# Reshaping a minibinder against a 2Fe-2S ferredoxin-type protein

A leucine flanked by two lysines marked the binding site near the amino terminus of the target, a 2Fe-2S ferredoxin-type domain-containing protein. Every structure here was computed, and every binding outcome was inferred from those models without measurement.

Target sequence: MQAKLKGAKTMKVINITYKFADGQPDQTHIAAEGESVLDVALNNDIKLQHNCGGVCGCSTCHIYVEAGMDDLPEISDKEEDFIDRAVDPRINSRLACQCVIQGNEDVVVTIPEQDFLGH

Starting binder sequence: SNYRRVLMAIMVELESGERLIVYIFEEVDDGKRRALFLIRGTKKRVRLDFNEFMSLKNQLSEEEKRDFVNMIIELLINGEEIDLRRVYEEVLAQ

Co-folded model of the target and the binder:
Amino acid sequence: MQAKLKGAKTMKVINITYKFADGQPDQTHIAAEGESVLDVALNNDIKLQHNCGGVCGCSTCHIYVEAGMDDLPEISDKEEDFIDRAVDPRINSRLACQCVIQGNEDVVVTIPEQDFLGH
Amino acid sequence: SNYRRVLMAIMVELESGERLIVYIFEEVDDGKRRALFLIRGTKKRVRLDFNEFMSLKNQLSEEEKRDFVNMIIELLINGEEIDLRRVYEEVLAQ
């Protein structure tokens, strides 16, 4: 069956740089406005736990925002509550699923270690 | 020096209601410069000669440029072979 376009819209884009606490080299990937930091990580095969599927129901997609925090949505009380239960929370802790790119500023994040039991 | 630089990102909506994001990159790989169209989150992509892509696009009006890009995207989504000269001529024939 042939797909036909109904419409098209140009999207703002930025770079997300992923730093890794486990020593992996940095990775930089393109993100379009409306994508979350989690979305872009998964689309580029970056390991990041996300037990709640991106709906802010757990603390497993925990990351540290090193730059670009102002271009991310304001942290909600619900997100803060889950971050308080994350391993090693910090002032710049966010849930990657809640970090929706707005397209005005590059973002740099650190992925914490993803296998605490085996490392 | 290999690199990939984003030229544009386009959200397309299909008549089915499905929405996709397509990245268009300038890509240099092993000395060859290409226009890379990539459907986000998939392995669907096509590499086209960059100079031909830009040369043909630059000859078009702004409306025709959009039609040119959209027709390439439609071919990519459908897994069809893409001939830039043929697409250019079809845009002009509309």

The first strand of the 94-residue binder and the following loop paired with the target through backbone hydrogen bonds, running from target K4 to M11. The binder's second helix covered that leucine, target L5, while its second strand reached target I30 and E35.

Each candidate was made from the template, meaning the best design up to that point. Residues belong to the binder unless labelled as the target's.

## 1. Positions 14 and 78

The first candidate combined L to V at position 14 with N to D at position 78. Both original residues touched target A3, and N78 also hydrogen-bonded to target Q2. Predicted binding was essentially unchanged, so the starting design remained the template. V14 only grazed the target, but D78 bonded to the backbone of target Q2 and A3, perhaps compensating.

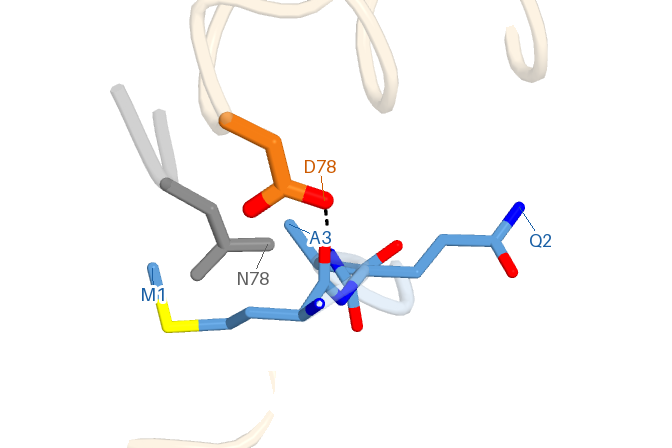
N to D at position 78, with the old side chain gray, the new one orange, and target M1, Q2 and A3 blue. In every panel, a dashed line is a polar contact in that particular model; a bond that most other predictions lack is treated as absent in the text.

## 2. Positions 15 and 74

E to D at position 15 and E to A at position 74 shortened two glutamates lying against target K4, of which E74 also contacted target L5. The pair was predicted to diminish binding. No reliable bound arrangement emerged, leaving lost packing as only a possible explanation.

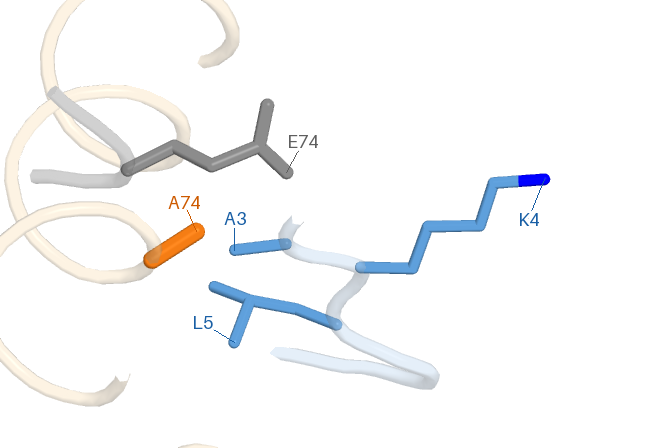
E to A at position 74, beside target A3, K4 and L5.

## 3. Positions 25 and 80

F to V at position 25 shrank a residue touching target I30, and E to Q at position 80 neutralized one hydrogen-bonded to target Q2. Predicted binding held level. Q80 kept the bond, while V25 lost its contact, which appeared dispensable.

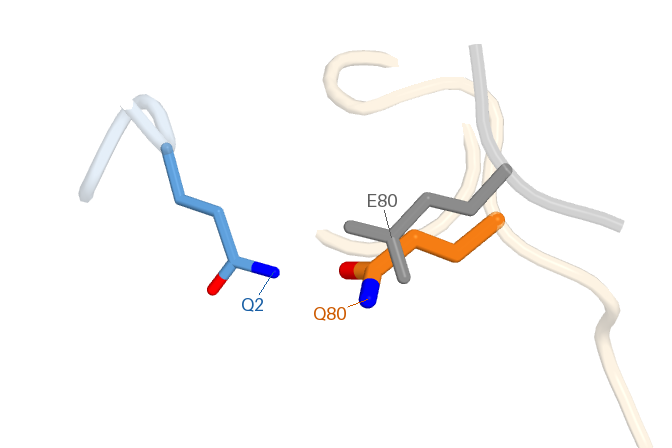
E to Q at position 80, near target Q2.

## 4. Positions 12, 15 and 23

The replacements were V to Y at position 12, E to Y at position 15 and Y to Q at position 23. V12 had touched target L5, E15 target K4, and Y23 target I30 and E35. Predicted binding was far weaker. The modelled complex was too uncertain to show whether added bulk or the lost ring was responsible.

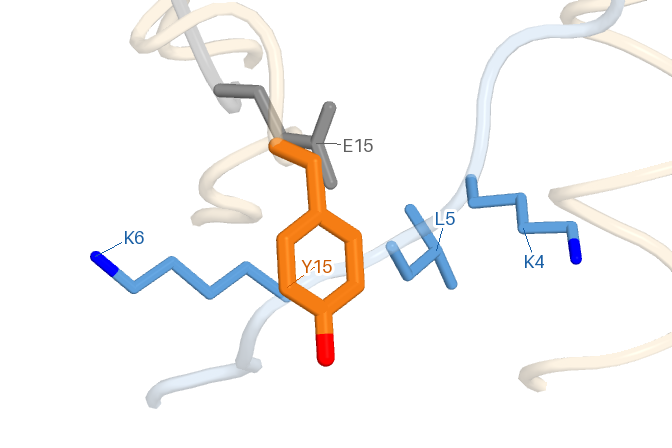
E to Y at position 15, with target K4, L5 and K6.

## 5. Positions 11 and 70

M to L at position 11 and N to L at position 70 altered residues resting on target M11 and L5, respectively. Little changed in predicted binding. L11 preserved both the packing and a backbone bond to target K9, suggesting that another aliphatic side chain could serve. L70 additionally reached target A8, without evident benefit.

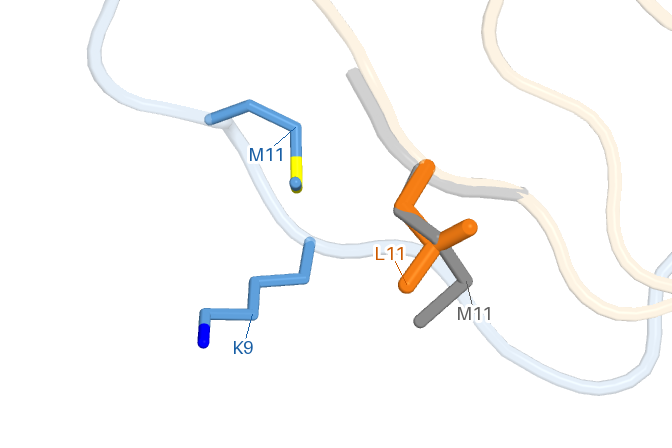
M to L at position 11, beside target K9 and M11.

## 6. Positions 12, 14 and 40

V to L at position 12 and L to F at position 14 enlarged residues touching target L5 and A3, while R to E at position 40 reversed a charge paired with target E35. Predicted binding stayed about the same. L12 and F14 covered more of the target's amino-terminal segment, and E40 hydrogen-bonded to target N43. These gains may have offset repulsion from target E35 and contacts lost by the second helix.

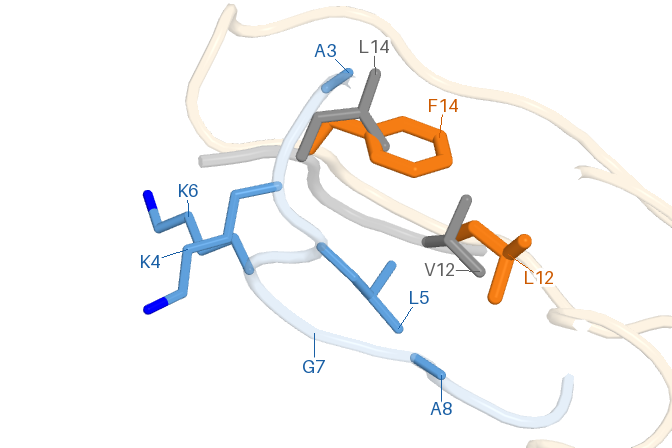
L to F at position 14 and V to L at position 12, along target A3 through A8.

## 7. Positions 12, 74 and 80

This candidate carried V to I at position 12, E to L at position 74 and E to D at position 80. V12 and E74 had contacted target L5, and E80 target Q2. The effect on predicted binding was negligible. I12 added target A8, D80 nearly lost contact, and L74 still lay against target K4 and L5. The glutamates' hydrogen bonds therefore seemed optional.

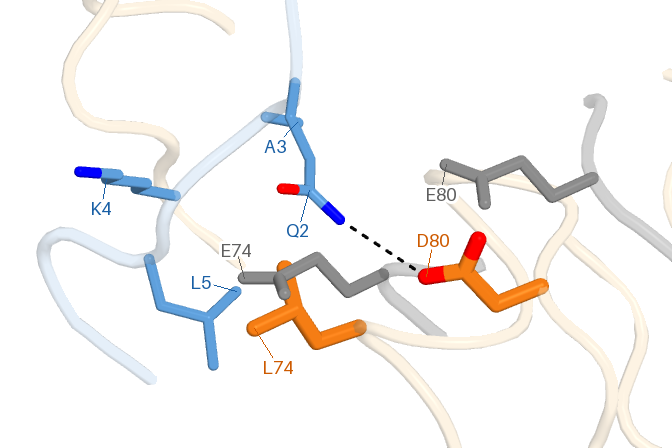
E to L at position 74 and E to D at position 80, with target Q2 through L5.

## 8. Positions 49 and 86

D to P at position 49 and R to E at position 86 changed residues in the fourth strand and third helix, neither in lasting contact with the target. Predicted binding was comparable to the template's. Both new residues also stayed off the interface, which probably explained the result.

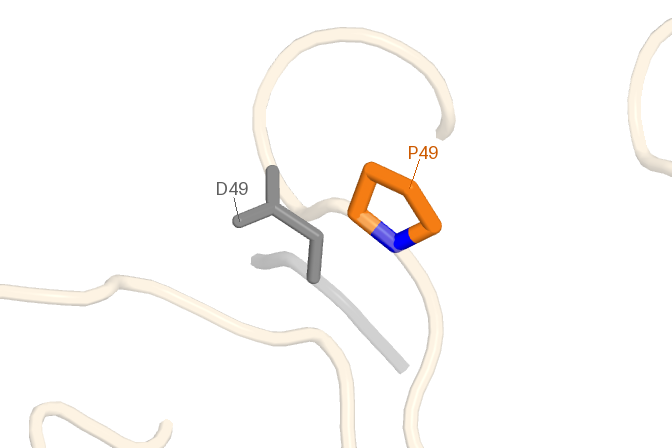
D to P at position 49, with no target residue near enough to draw.

## 9. Positions 6, 12 and 78

V to F at position 6 accompanied V to H at position 12 and N to L at position 78. V6 had touched target V13 and I30, V12 target L5, and N78 target Q2 and A3. Predicted binding scarcely moved. F6 and H12 retained their partners, and new contacts with target A8, A32 and E35 may have balanced the hydrogen bonds lost at positions 74 and 78.

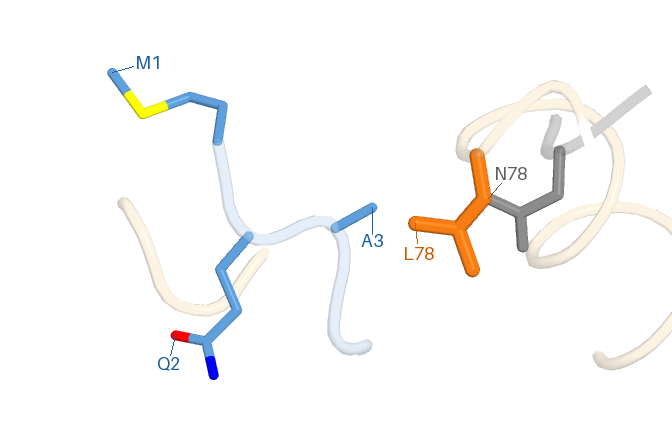
N to L at position 78, near target M1, Q2 and A3.

## 10. Positions 13, 14 and 70

Next came E to R at position 13, L to Y at position 14 and N to D at position 70. E13 had paired with the backbone of target K6 and G7, while L14 and N70 touched target A3 and L5. The set was predicted to diminish binding severely. Arginine might have repelled target K6, but no dependable model of the complex supported that inference.

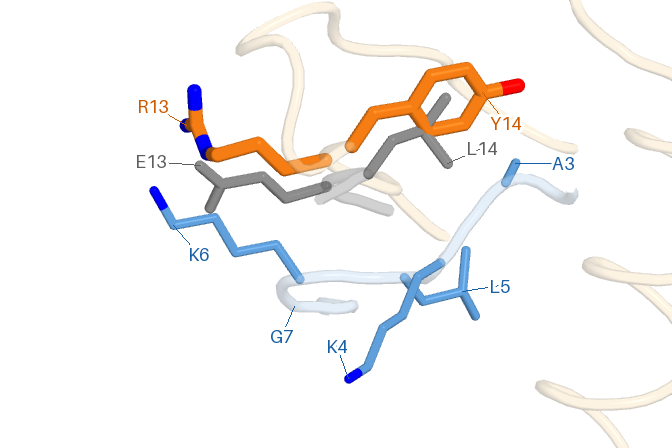
E to R at position 13 and L to Y at position 14, along target A3 through G7.

## 11. Positions 21 and 34

I to L at position 21 reshaped a residue that only brushed target A32, and R to W at position 34 changed one outside the interface. Predicted binding was far stronger, and both replacements entered the template. L21 settled against target A32 and E35, Y23 gained packing and a backbone bond with target A32, and R40 reached target N43. Leucine branches farther from the backbone than isoleucine and may have fitted this surface better. W34 made no lasting contact, although an indirect contribution could not be excluded.

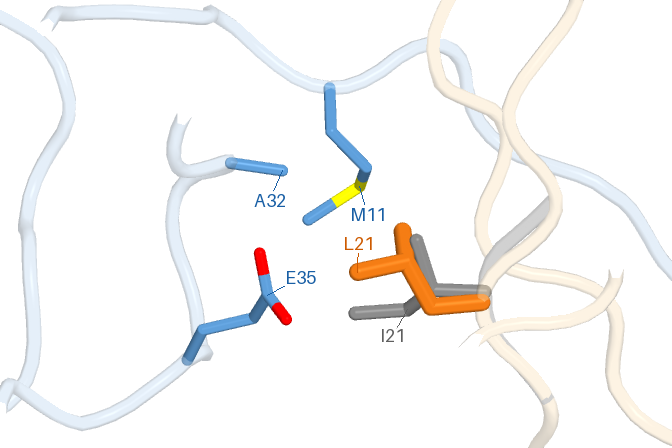
I to L at position 21, with target M11, A32 and E35.

## 12. Positions 15 and 23

E to A at position 15 trimmed a side chain lying on target K4, and Y to T at position 23 removed a ring contacting target I30, A32 and E35. Predicted binding was weaker than the new template's. A15 kept only its backbone bond and T23 lost contact, so reduced packing at either site was a likely cause.

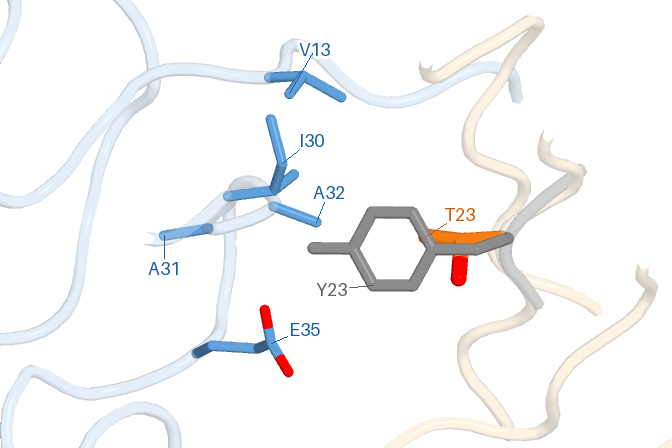
Y to T at position 23, among target V13, I30, A31, A32 and E35.

## 13. Positions 14, 21 and 78

The candidate joined L to D at position 14, L to I at position 21 and N to I at position 78. L14 and N78 had touched target A3, and L21 target A32 and E35. Much weaker binding was predicted. D14 and I78 disengaged, I21 lost target A32, and E13 lost its salt bridge to target K6 and backbone bond to target G7. Both regions of the interface appeared to loosen.

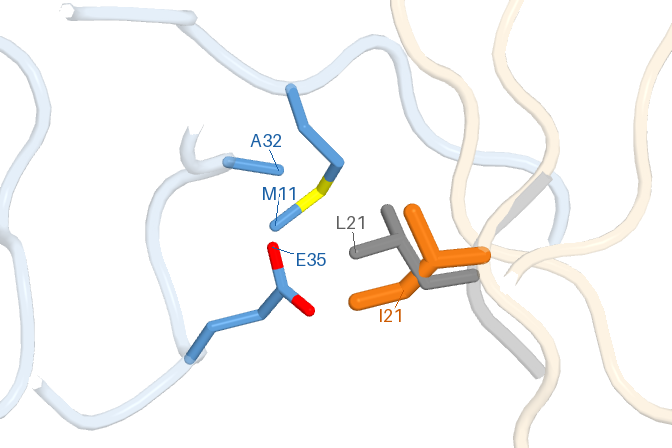
L to I at position 21, beside target M11, A32 and E35.

## 14. Positions 21, 29 and 75

L to I at position 21 recurred with D to E at position 29 and L to K at position 75. Of the old residues, only L21 had steady partners, target A32 and E35. This combination was predicted to diminish binding sharply. I21 lost both partners, Y23 released target A32, and R40 left target N43. This reversal of candidate 11's gains pointed to position 21, though the other replacements might have disturbed the fold.

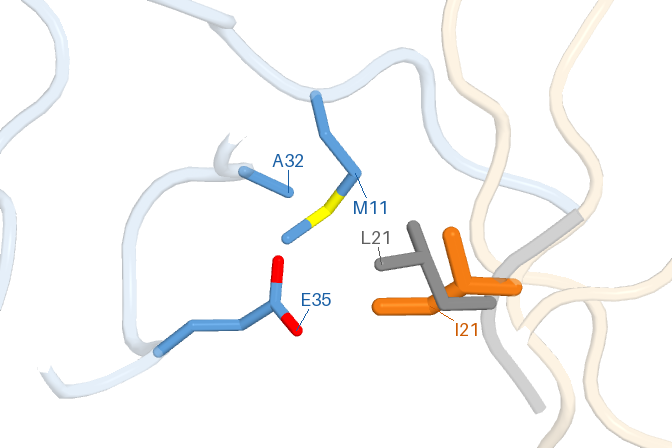
L to I at position 21, shown with target M11, A32 and E35.

## 15. Positions 15, 23 and 80

E to R at position 15, Y to A at position 23 and E to Q at position 80 were combined. E15 had contacted target K4, Y23 the patch around target I30, and E80 target Q2. Predicted binding was much weaker. R15 retained its contacts, but A23 and Q80 only skimmed the target. The missing ring, or positive charge beside the target's lysines, could have been responsible.

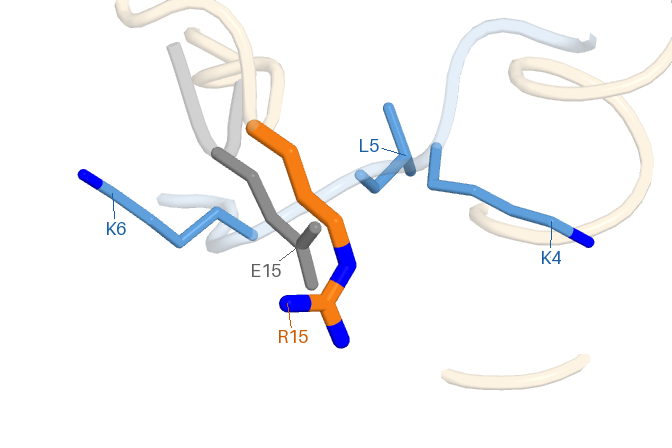
E to R at position 15, near target K4, L5 and K6.

## 16. Positions 23, 64 and 80

Y to F at position 23 came with E to Q at position 64 and E to I at position 80. Y23 had hydrogen-bonded to target A32 and E35, and E80 to target Q2, while E64 had no steady partner. The three were predicted to boost binding, and this candidate became the template. F23 stayed against target I30 and A32, R40 gained a bond to the backbone of target I30, and L14 met target L5. Neither Q64 nor I80 engaged the target. The ring apparently mattered more than its hydroxyl, although no replacement was tested alone.

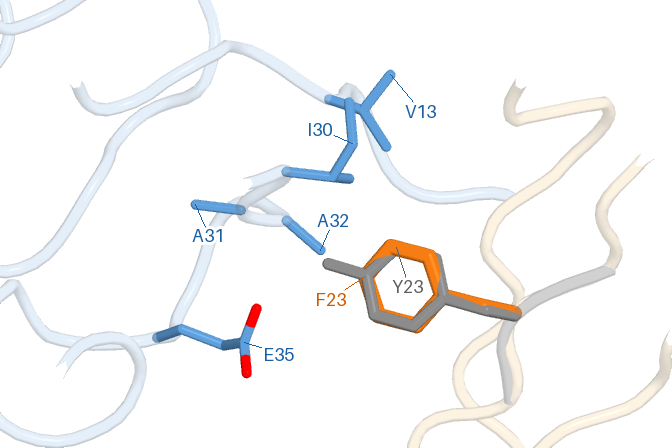
Y to F at position 23, among target V13, I30, A31, A32 and E35.

## 17. Positions 11, 13 and 74

The replacements were M to W at position 11, E to H at position 13 and E to H at position 74. Binder M11 had touched target M11, E13 formed a salt bridge with target K6, and E74 contacted target K4 and L5. Weaker binding was predicted. Strand pairing survived, and W11 and H74 found new hydrogen bonds, but these perhaps failed to repay the loss of glutamates beside the target's lysines.

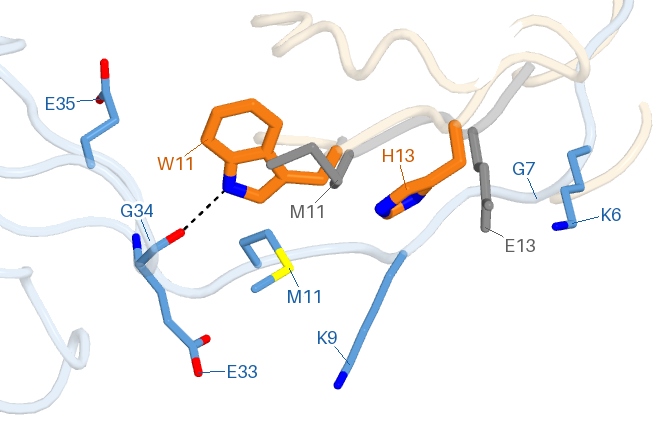
M to W at position 11 and E to H at position 13, with target K6, G7, K9, M11 and E33.

## 18. Positions 10 and 15

I to W at position 10 enlarged a residue touching target A8, and E to D at position 15 shortened one against target K4. Together they were predicted to diminish binding. W10 added target T10 and D15 kept its interactions, so the contacts did not explain the decline.

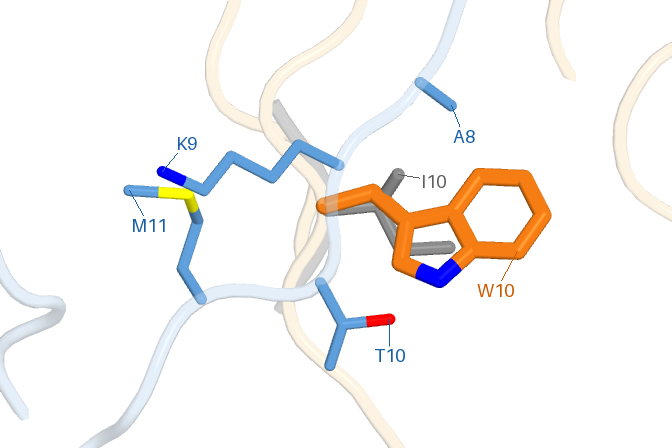
I to W at position 10, along target A8 through M11.

## 19. Positions 38, 45 and 80

L to R at position 38, R to E at position 45 and I to E at position 80 all changed residues without lasting target contacts. Predicted binding remained similar, and the template was retained. E80 restored the hydrogen bond to target Q2, which again seemed to matter little.

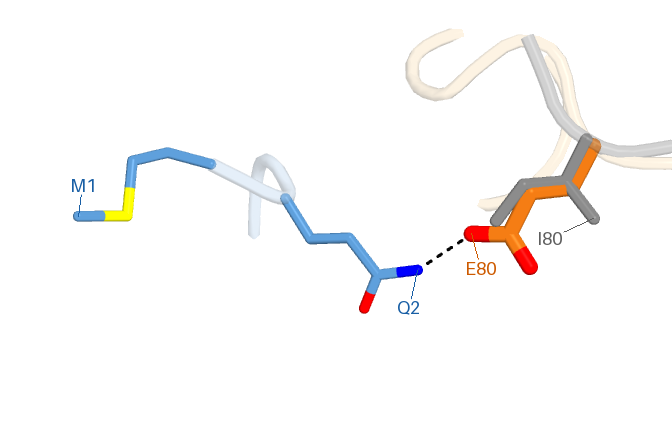
I to E at position 80, beside target M1 and Q2.

## What the predictions favored

Candidate 16 was best overall, with far stronger predicted binding than the starting design. It carried L21, F23, W34, Q64 and I80.

Final binder sequence: SNYRRVLMAIMVELESGERLLVFIFEEVDDGKRWALFLIRGTKKRVRLDFNEFMSLKNQLSEEQKRDFVNMIIELLINGIEIDLRRVYEEVLAQ

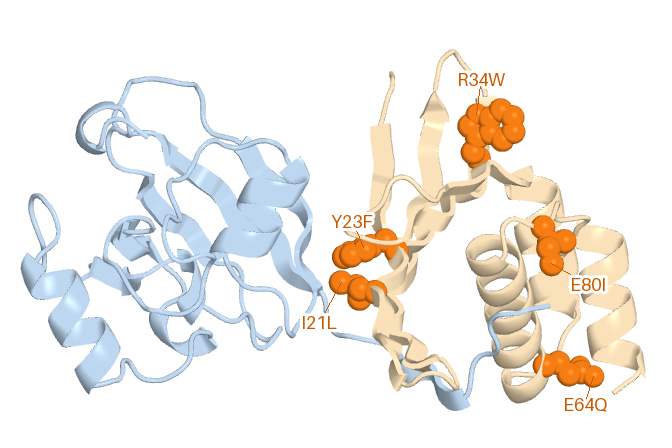
The final complex, with the target pale blue, the binder pale orange, and side chains differing from the start as orange spheres.

The predictions favored backbone pairing through binder positions 9, 11, 13 and 15, with glutamates at 13 and 15 beside target K6 and K4. Positions 12, 14, 70 and 74 surrounded target L5 and accepted several hydrophobic side chains, while position 78 met target A3 with no strict need for asparagine. On the patch formed by target I30, A32 and E35, the preferred arrangement was leucine at 21 and an aromatic ring at 23, with R40 alongside.

The models argued against isoleucine at 21, small residues at 23, aspartate at 14 and replacing the glutamates at 13 or 15, although each warning came from combined replacements. Extra contacts or hydrogen bonds did not reliably boost predicted binding.